Mutating a nanobody against the UPF0213 protein Dd703_3334

Target, Dd703_3334 from Enterobacterales: MTTSTTLWFLYILRTTGGQLYTGITTDVTRRLAQHQAGKGARSLRGKGALALVYHCVVNDRSAALKWEYRVKQLTKKQKERLVQTQPLHVADFFSRLRAD

Starting binder, a nanobody (VHH): QVQLVESGGGLVQPGGSLRLSCAASGFSFSTYPNVHMGWFRQAPGQGLEAVAAIRLSDGYTYYADSVKGRFTISRDNSKNTLYLQMNSLRAEDTAVYYCAAEFRYSPPVGTFKMYWGQGTLVTVSS

A model of the two together, with the target as the first chain:
Amino acid sequence: MTTSTTLWFLYILRTTGGQLYTGITTDVTRRLAQHQAGKGARSLRGKGALALVYHCVVNDRSAALKWEYRVKQLTKKQKERLVQTQPLHVADFFSRLRAD
Amino acid sequence: QVQLVESGGGLVQPGGSLRLSCAASGFSFSTYPNVHMGWFRQAPGQGLEAVAAIRLSDGYTYYADSVKGRFTISRDNSKNTLYLQMNSLRAEDTAVYYCAAEFRYSPPVGTFKMYWGQGTLVTVSS
Repeated sequence: MTTSTTLWFLYILRTTGGQLYTGITTDVTRRLAQHQAGKGARSLRGKGALALVYHCVVNDRSAALKWEYRVKQLTKKQKERLVQTQPLHVADFFSRLRAD
Repeated sequence: QVQLVESGGGLVQPGGSLRLSCAASGFSFSTYPNVHMGWFRQAPGQGLEAVAAIRLSDGYTYYADSVKGRFTISRDNSKNTLYLQMNSLRAEDTAVYYCAAEFRYSPPVGTFKMYWGQGTLVTVSS
């Protein structure tokens, strides 16, 4: 298989304390393991078990950065709604927000 | 073994239509509903773009803004086949189209795995 670009994912983790963390990566499984081992984001260290509560494919790094930025600007309540809704692509969630 | 085989690509004039098929084996759409199916495309010199997706459990669909109103994703569970109906085709739709299946392991926590077909070329040109 010929691969000219790397596929990117947007993901959301929930801590034991109920905090939501948004990130992007090319490998969600590896990144989650890094966070769980305390080798990832400093803000997640000591937060107990981490759960992957949402992910979706985003096209490339540029798109991933754009969506990460937009998701990080959401309130906690909006992020919980995103997680509850489980849209196939995060853009669908933002489209629904604009129509509301 | 999960396998996805695309067909239906070809050369078409602008404004034309094509229907892509993705025959799945190694699992059943009817009995394994925790799968998200979708179509991605890659134009020359570009990255992969998510085109359309469907959640097999309830039929919920997603479309990229660039294809909304022109493309329709669907499935036929009895044939274990995913479809992409492409209408009003434009030159910018020229790409290799890939079928993908995303298996989610344990809700909503844990891991997932993506399976990909080989791709089918769609060329929209006069």

The site on the target spans strand residues, including Phe9, Leu52, His55 and Val57, helix residues such as Val28 and Asp92, and loops carrying Leu7, Asn59 and Gln86 to His89. The binder meets it with its framework and its three variable loops, CDR1 to CDR3. Numbering runs sequentially along each chain, without an antibody scheme.

However plausible they look, all structures and binding effects here are computed, not measured. Each step mutates the reference, the best binder so far, and only mutations that yield a new reference are carried forward.

Step 1. Q: In the binder's CDR3, Glu102 packs against and hydrogen-bonds to target His55, while Thr111 has no steady contact. What consequence do E102D and T111S have for binding?
A: Predicted binding becomes stronger, and this variant becomes the reference. Asp102 keeps both interactions, and Ser111 grazes target Leu52. The shorter acid may fit better beside His55, though neither mutation is tested alone.

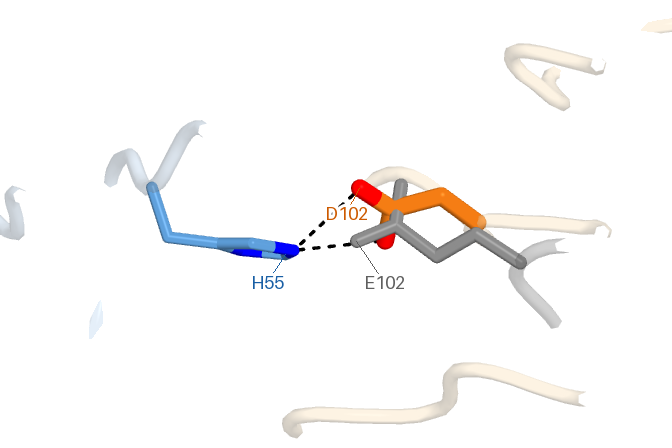
E102D beside target His55, with the old side chain gray, the new one orange and target residues blue. These views use one predicted model apiece and draw its polar contacts as dashes; the text follows the consensus of the predictions, so the two can differ.

Step 2. Q: In the binder's CDR2, Ala53 rests on target Leu88, and Tyr60 on target Asp92 and Arg96. Do A53S and Y60S improve, impair or maintain binding?
A: They likely improve it, and both join the reference. Each serine only brushes Leu88, while binder Glu49 regains a contact with target Asn59. Removing the bulky ring may let the binder settle differently.

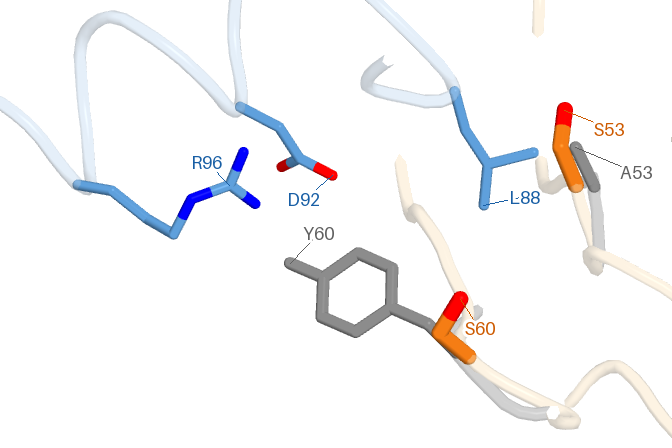
Y60S and A53S with target Leu88, Asp92 and Arg96.

Step 3. Q: Binder His36 in CDR1 touches target Leu88, and binder Phe112 in CDR3 nestles among target Phe9, Val28, Leu52 and His55. Would swapping the reference for the H36F, F112H variant improve our hit?
A: No, a large setback is predicted. Phe36 still meets Leu88, but His112 retains only His55. A smaller, polar ring probably suits this mostly hydrophobic patch poorly, although H36F may contribute.

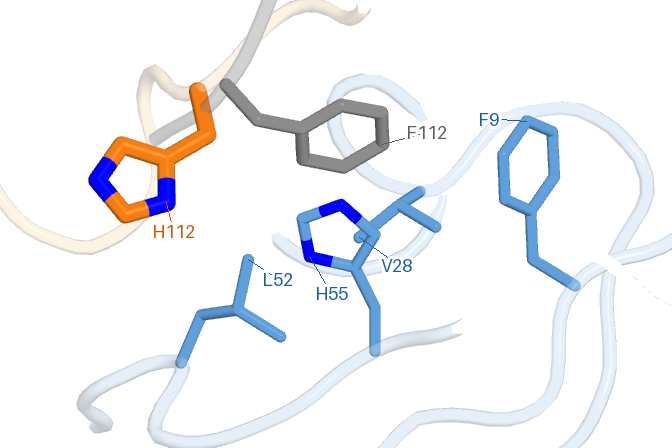
F112H with target Phe9, Val28, Leu52 and His55.

Step 4. Q: Binder Ser53 skims target Leu88, and binder Phe112 fills the hydrophobic patch. How would binding shift with S53A and F112Y?
A: It would likely weaken sharply. Ala53 packs against Leu88, but Tyr112 loses target Phe9. Since alanine merely restores the starting residue, suspicion falls on tyrosine's hydroxyl, which may be hard to accommodate among nonpolar neighbours.

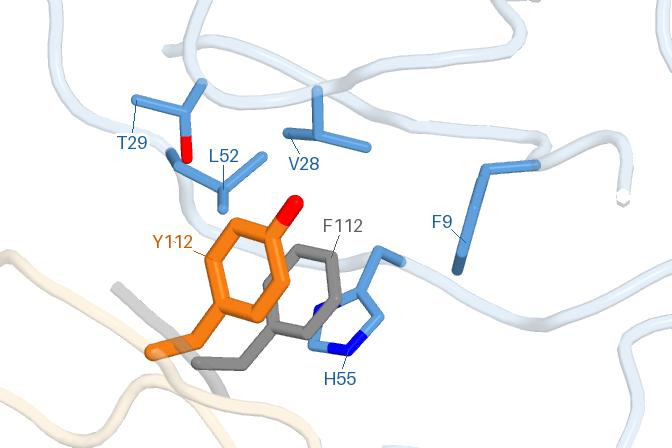
F112Y with target Phe9, Val28, Thr29, Leu52 and His55.

Step 5. Q: Binder Tyr62 in CDR2 lies against target Leu88 and His89. Binder Arg104 in CDR3 hydrogen-bonds to target Gln86 and to the backbone and side chain of target His55. After Y62G and R104K, does the binder attach better?
A: No, it is predicted to attach less well. Gly62 has no lasting contact, and Lys104 leans on His55 without those hydrogen bonds. Charge alone apparently cannot replace arginine's branched array of donors, though the missing ring may also matter.

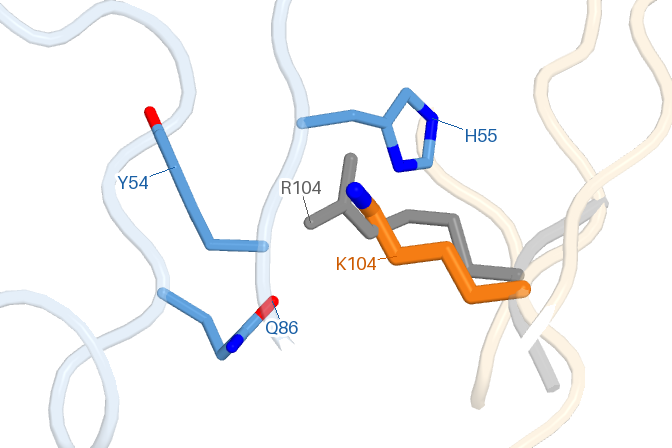
R104K with target Tyr54, His55 and Gln86.

Step 6. Q: Binder Asp102 hydrogen-bonds to target His55, and binder Gly110 in CDR3 pairs backbone to backbone with target Leu52. What do D102L and G110Y do to binding?
A: Predicted binding becomes much weaker. No reliable pose emerges, so the new contacts are unknown. Leucine cannot supply the acid's hydrogen bond, and tyrosine may strain a loop shaped around glycine.

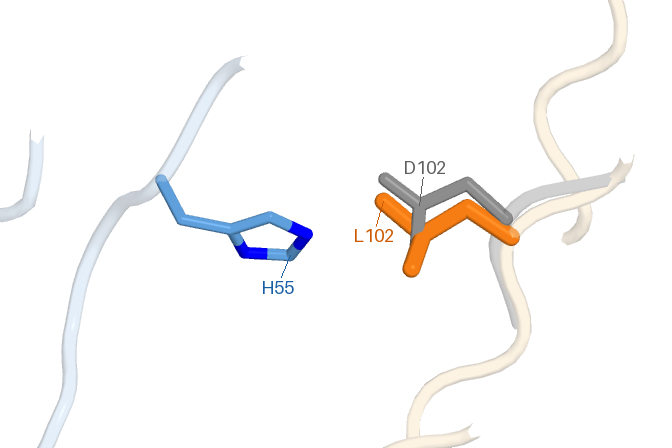
D102L near target His55, with the variant laid onto the earlier design's pose.

Step 7. Q: Binder Ser53 lightly touches target Leu88, while binder Asp102 holds target His55. Are S53T and D102T likely to improve, impair or maintain binding?
A: They likely impair it severely. The binder shifts, both threonines meet Leu88, and hydrogen bonds to target His55, Asn59 and Gln86 are lost. The acid may help hold the binder in register.

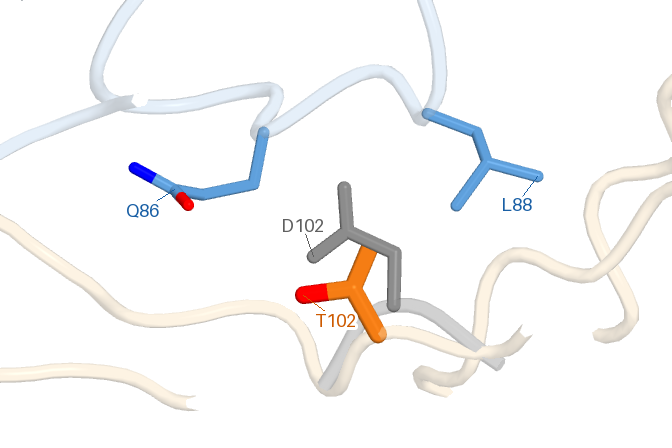
D102T with target Gln86 and Leu88, the old binder laid onto the new pose.

Step 8. Q: Binder Ser53 and Ser111 graze target Leu88 and Leu52, respectively. Would adopting S53A and S111T improve our hit?
A: No, it is predicted to be a lateral change, so the reference stays. Ala53 sits more fully against Leu88, and Thr111 has no steady partner. Both positions seem to tolerate these small changes, unless their effects cancel.

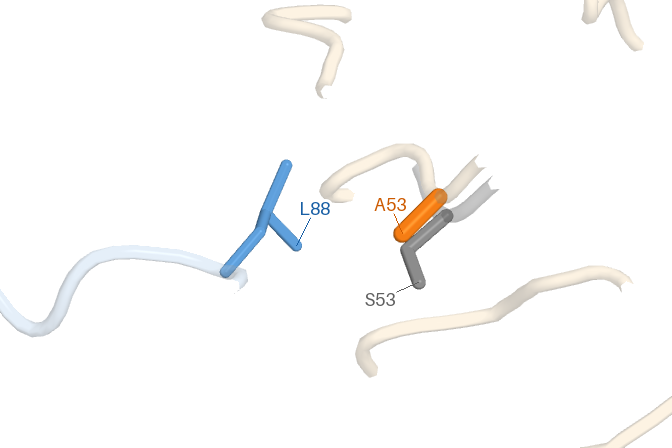
S53A beside target Leu88.

Step 9. Q: In the binder, Ser60 brushes target Leu88, Arg104 bonds to target His55 and Gln86, Gly110 pairs with target Leu52, and Phe112 occupies the hydrophobic patch. How would binding shift with S60R, R104S, G110A and F112Y?
A: It would probably weaken greatly. Arg60 approaches the like-charged target Arg96, Ser104 scarcely reaches His55, and both Ala110 and Tyr112 lose Leu52. Repulsion, missing hydrogen bonds and poorer packing could all contribute.

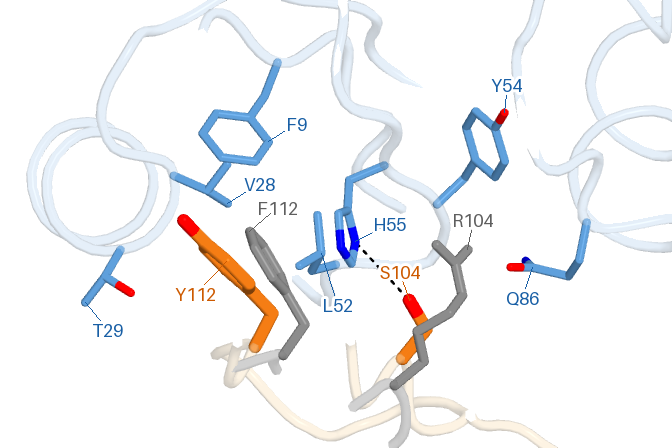
F112Y and R104S with target residues including Phe9, Val28, Leu52, His55 and Gln86.

Step 10. Q: Binder Ser53 skims target Leu88, and binder Met114 in CDR3 contacts target Phe9 and Val57. What consequence do S53A and M114I have?
A: Computed binding becomes stronger, giving a new reference. Ala53 packs against Leu88, and Ile114 keeps only Phe9. Because S53A brings no gain alongside S111T in step 8, the stiffer, branched isoleucine is the likelier contributor, though its contacts do not show why.

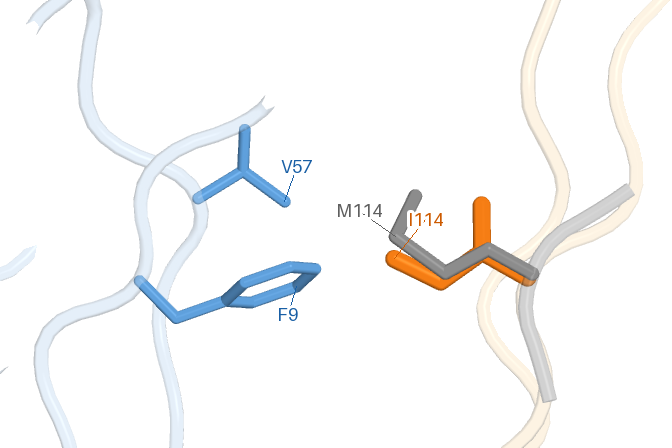
M114I with target Phe9 and Val57.

Step 11. Q: In the binder's CDR2, Ile54 grazes target Leu88, and Tyr62 covers target Leu88, His89 and Asp92. Binder Gly110 and Ser111 just reach target Leu52. After I54Y, Y62Q, G110L and S111M, does the binder attach better?
A: No, it is expected to attach less well. Binder Tyr54 and Leu110 remain marginal contacts, Gln62 loses Asp92, and Met111 has no steady partner. The added bulk apparently buys no packing to offset the loss of the ring at 62.

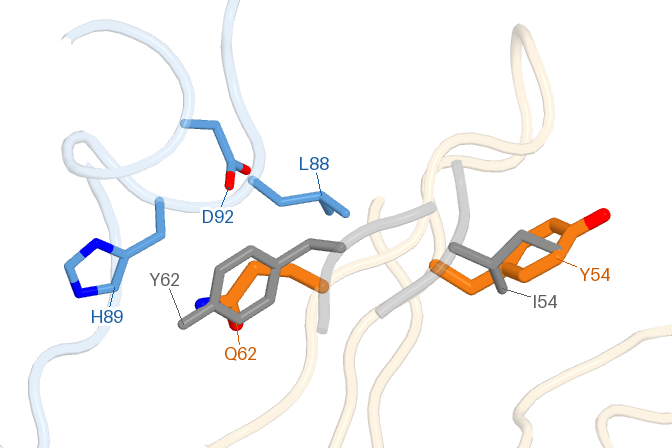
Y62Q and I54Y with target Leu88, His89 and Asp92.

Step 12. Q: Binder Asp102 and Phe112 both touch target His55, the latter also covering target Phe9, Val28 and Leu52. What is your estimate for binding with D102S and F112H?
A: It is likely to be badly impaired, and the binder cannot be placed with confidence. Weakening a polar anchor and a hydrophobic one together may leave CDR3 too little to hold.

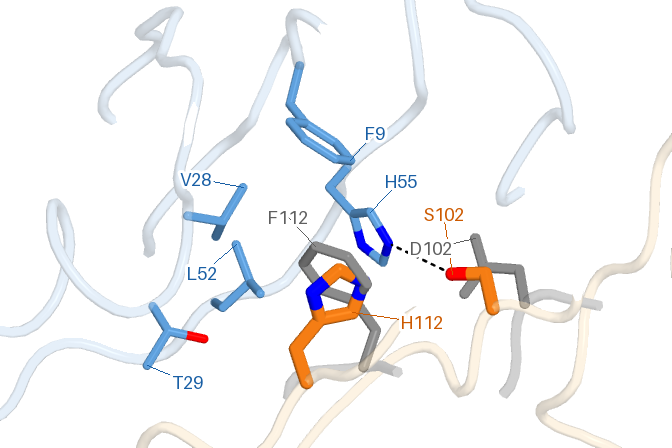
F112H and D102S with target Phe9, Val28, Thr29, Leu52 and His55.

Step 13. Q: Binder Pro107 in CDR3 skims target Ala51, Leu52 and Val53, and binder Phe112 sits in its patch. Would the P107G, F112L variant improve on the reference?
A: No, a major setback is predicted. Gly107 gains a backbone hydrogen bond with Leu52, while Leu112 loses that residue but keeps the rest of the patch. Hydrophobicity alone may be insufficient without phenylalanine's broad, flat shape.

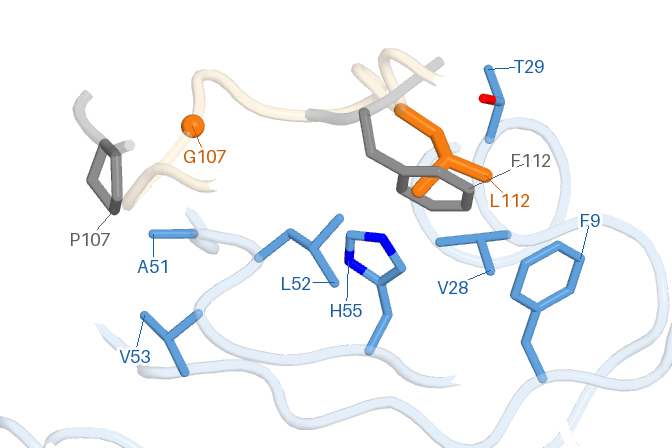
F112L and P107G with target residues including Phe9, Val28, Ala51, Leu52 and His55.

Step 14. Q: Binder Arg104 bridges target His55 and Gln86, and binder Ile114 rests on target Phe9. How would binding shift with R104Y and I114E?
A: It would likely weaken drastically, with no dependable pose to inspect. Tyrosine probably cannot reproduce arginine's hydrogen bonds, and glutamate would bring a charge to a nonpolar surface.

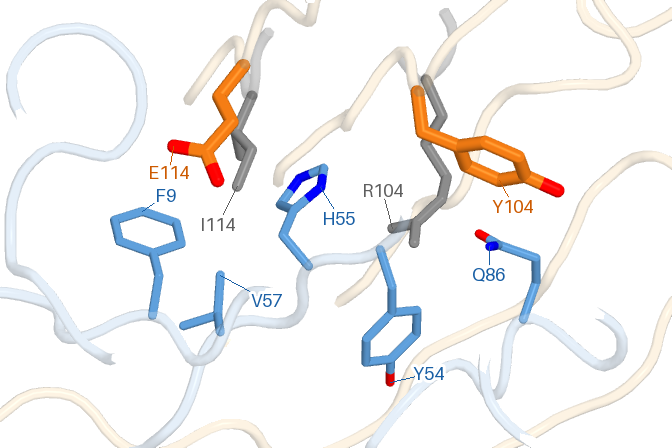
R104Y and I114E with target Phe9, Tyr54, His55, Val57 and Gln86.

Step 15. Q: Binder His36 lies against target Leu88, and binder Gly110 brushes target Leu52. Can you say whether the binder attaches better after H36R and G110S?
A: It is predicted to attach less well. Arg36 keeps Leu88 and adds hydrogen bonds to target His55, while Ser110 grazes target Leu32. These contacts do not explain the loss, a reminder that extra hydrogen bonds guarantee nothing.

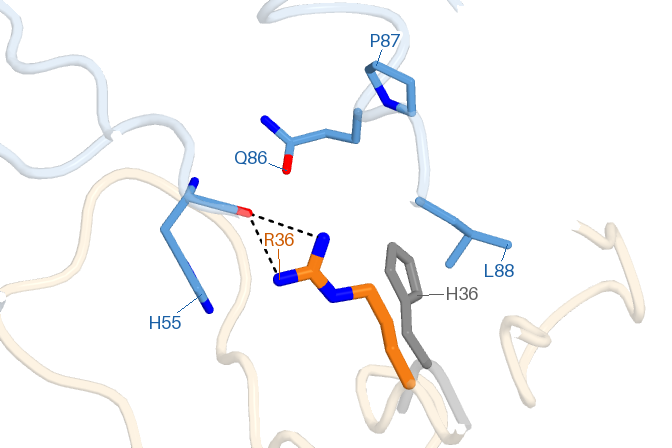
H36R with target His55, Gln86, Pro87 and Leu88.

Step 16. Q: Binder Arg55 in CDR2 hydrogen-bonds to the backbone of target Gln86. Binder Tyr62 covers target Leu88, His89 and Asp92, binder Ser111 skims target Leu52, and binder Phe112 fills the patch. What follows from R55E, Y62I, S111R and F112M?
A: Modelled binding becomes far weaker, and no trustworthy pose is found. Two charge changes and two lost aromatic rings arrive together, so the cause cannot be isolated.

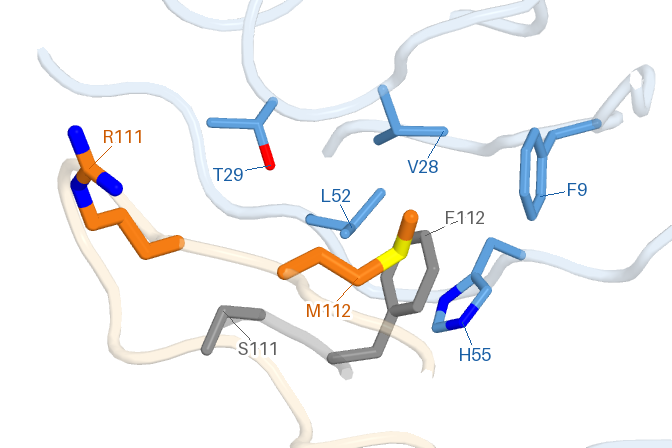
F112M and S111R with target Phe9, Val28, Thr29, Leu52 and His55.

Step 17. Q: Binder Ser30, Thr31 and Pro33 in CDR1 have no steady target contact, and binder Pro107 grazes target Ala51 to Val53. Do S30E, T31S, P33G and P107G improve, impair or maintain binding?
A: They likely improve it, and all four enter the reference. None of the new residues holds the target steadily, but binder Val109 gains a backbone-to-backbone hydrogen bond with target Leu52. Glycine at 107 may free CDR3 to align with that strand, though indirect CDR1 effects remain possible.

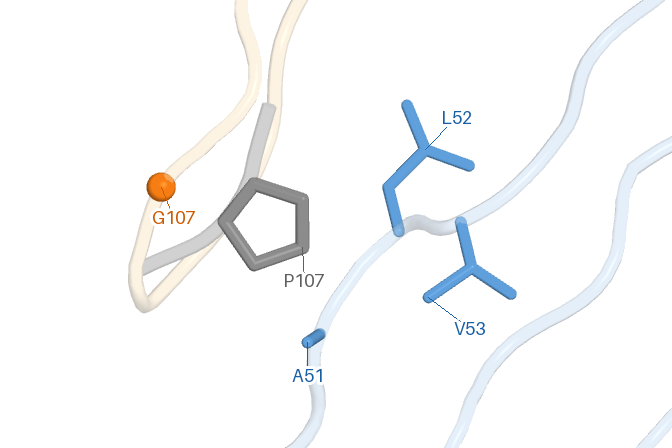
P107G with target Ala51, Leu52 and Val53.

Step 18. Q: Binder Arg104 bonds to target His55 and Gln86, and binder Phe112 contacts target Phe9, Val28, Leu52 and His55. Would switching to the R104S, F112T variant improve our hit?
A: No, a large setback is expected. Ser104 hardly meets His55, and Thr112 keeps only Val28 while adding a backbone hydrogen bond to target Thr29. Binder Asp102 and Val109 also lose their hydrogen bonds, suggesting that the two large side chains help position the whole loop.

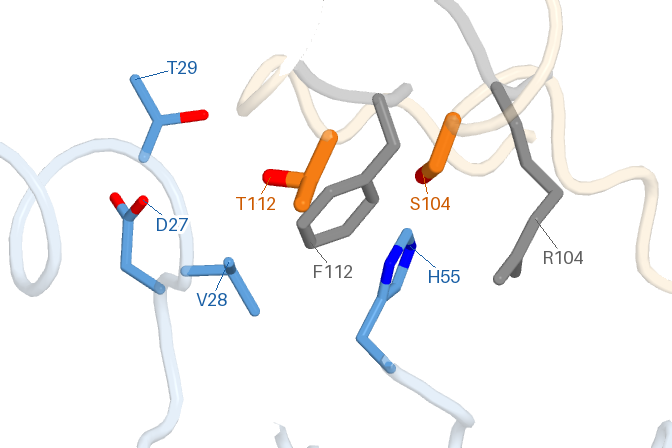
F112T and R104S with target Asp27, Val28, Thr29 and His55, the old binder laid onto the new pose.

The best design overall comes from step 17 and is predicted to bind far better than the start. It carries S30E, T31S, P33G, Y60S, E102D, P107G, T111S and M114I, with position 53 back at alanine.

Final sequence: QVQLVESGGGLVQPGGSLRLSCAASGFSFESYGNVHMGWFRQAPGQGLEAVAAIRLSDGSTYYADSVKGRFTISRDNSKNTLYLQMNSLRAEDTAVYYCAADFRYSGPVGSFKIYWGQGTLVTVSS

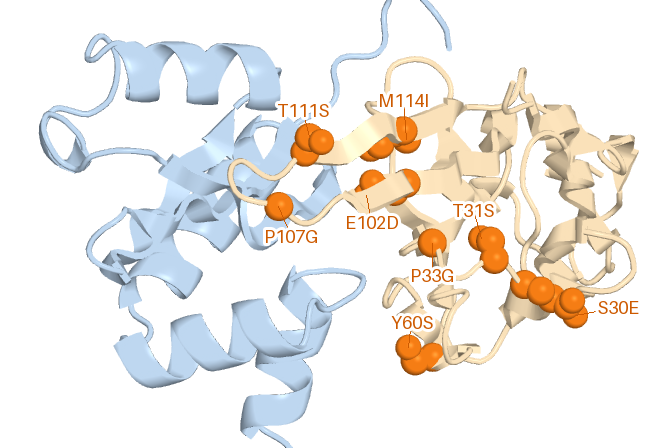
The final complex, with the target pale blue, the binder pale orange and side chains that differ from the start as orange spheres.

The predictions favor a binder whose CDR3 surrounds target His55, with a short acid at 102, an arginine at 104 that also reaches target Gln86, and a phenylalanine at 112 spanning target Phe9, Val28 and Leu52. They also favor a nonpolar residue such as isoleucine at binder position 114, and a loop backbone able to pair with target Leu52.

Around target Leu88, the favored binder packs His36, a small residue at 53 and an aromatic Tyr62, with serine at 60. Binder Arg55 bonds to the backbone of target Gln86, and the framework adds contacts with target Leu7, Val57 and Asn59.

Although the mutations always come in groups, the predictions argue against replacing binder Phe112, even with tyrosine or leucine, and against giving up binder Asp102, Arg104 or Tyr62. More tentatively, they disfavor any side chain at binder position 110, a charge at 114, and a positive residue at 60 facing target Arg96.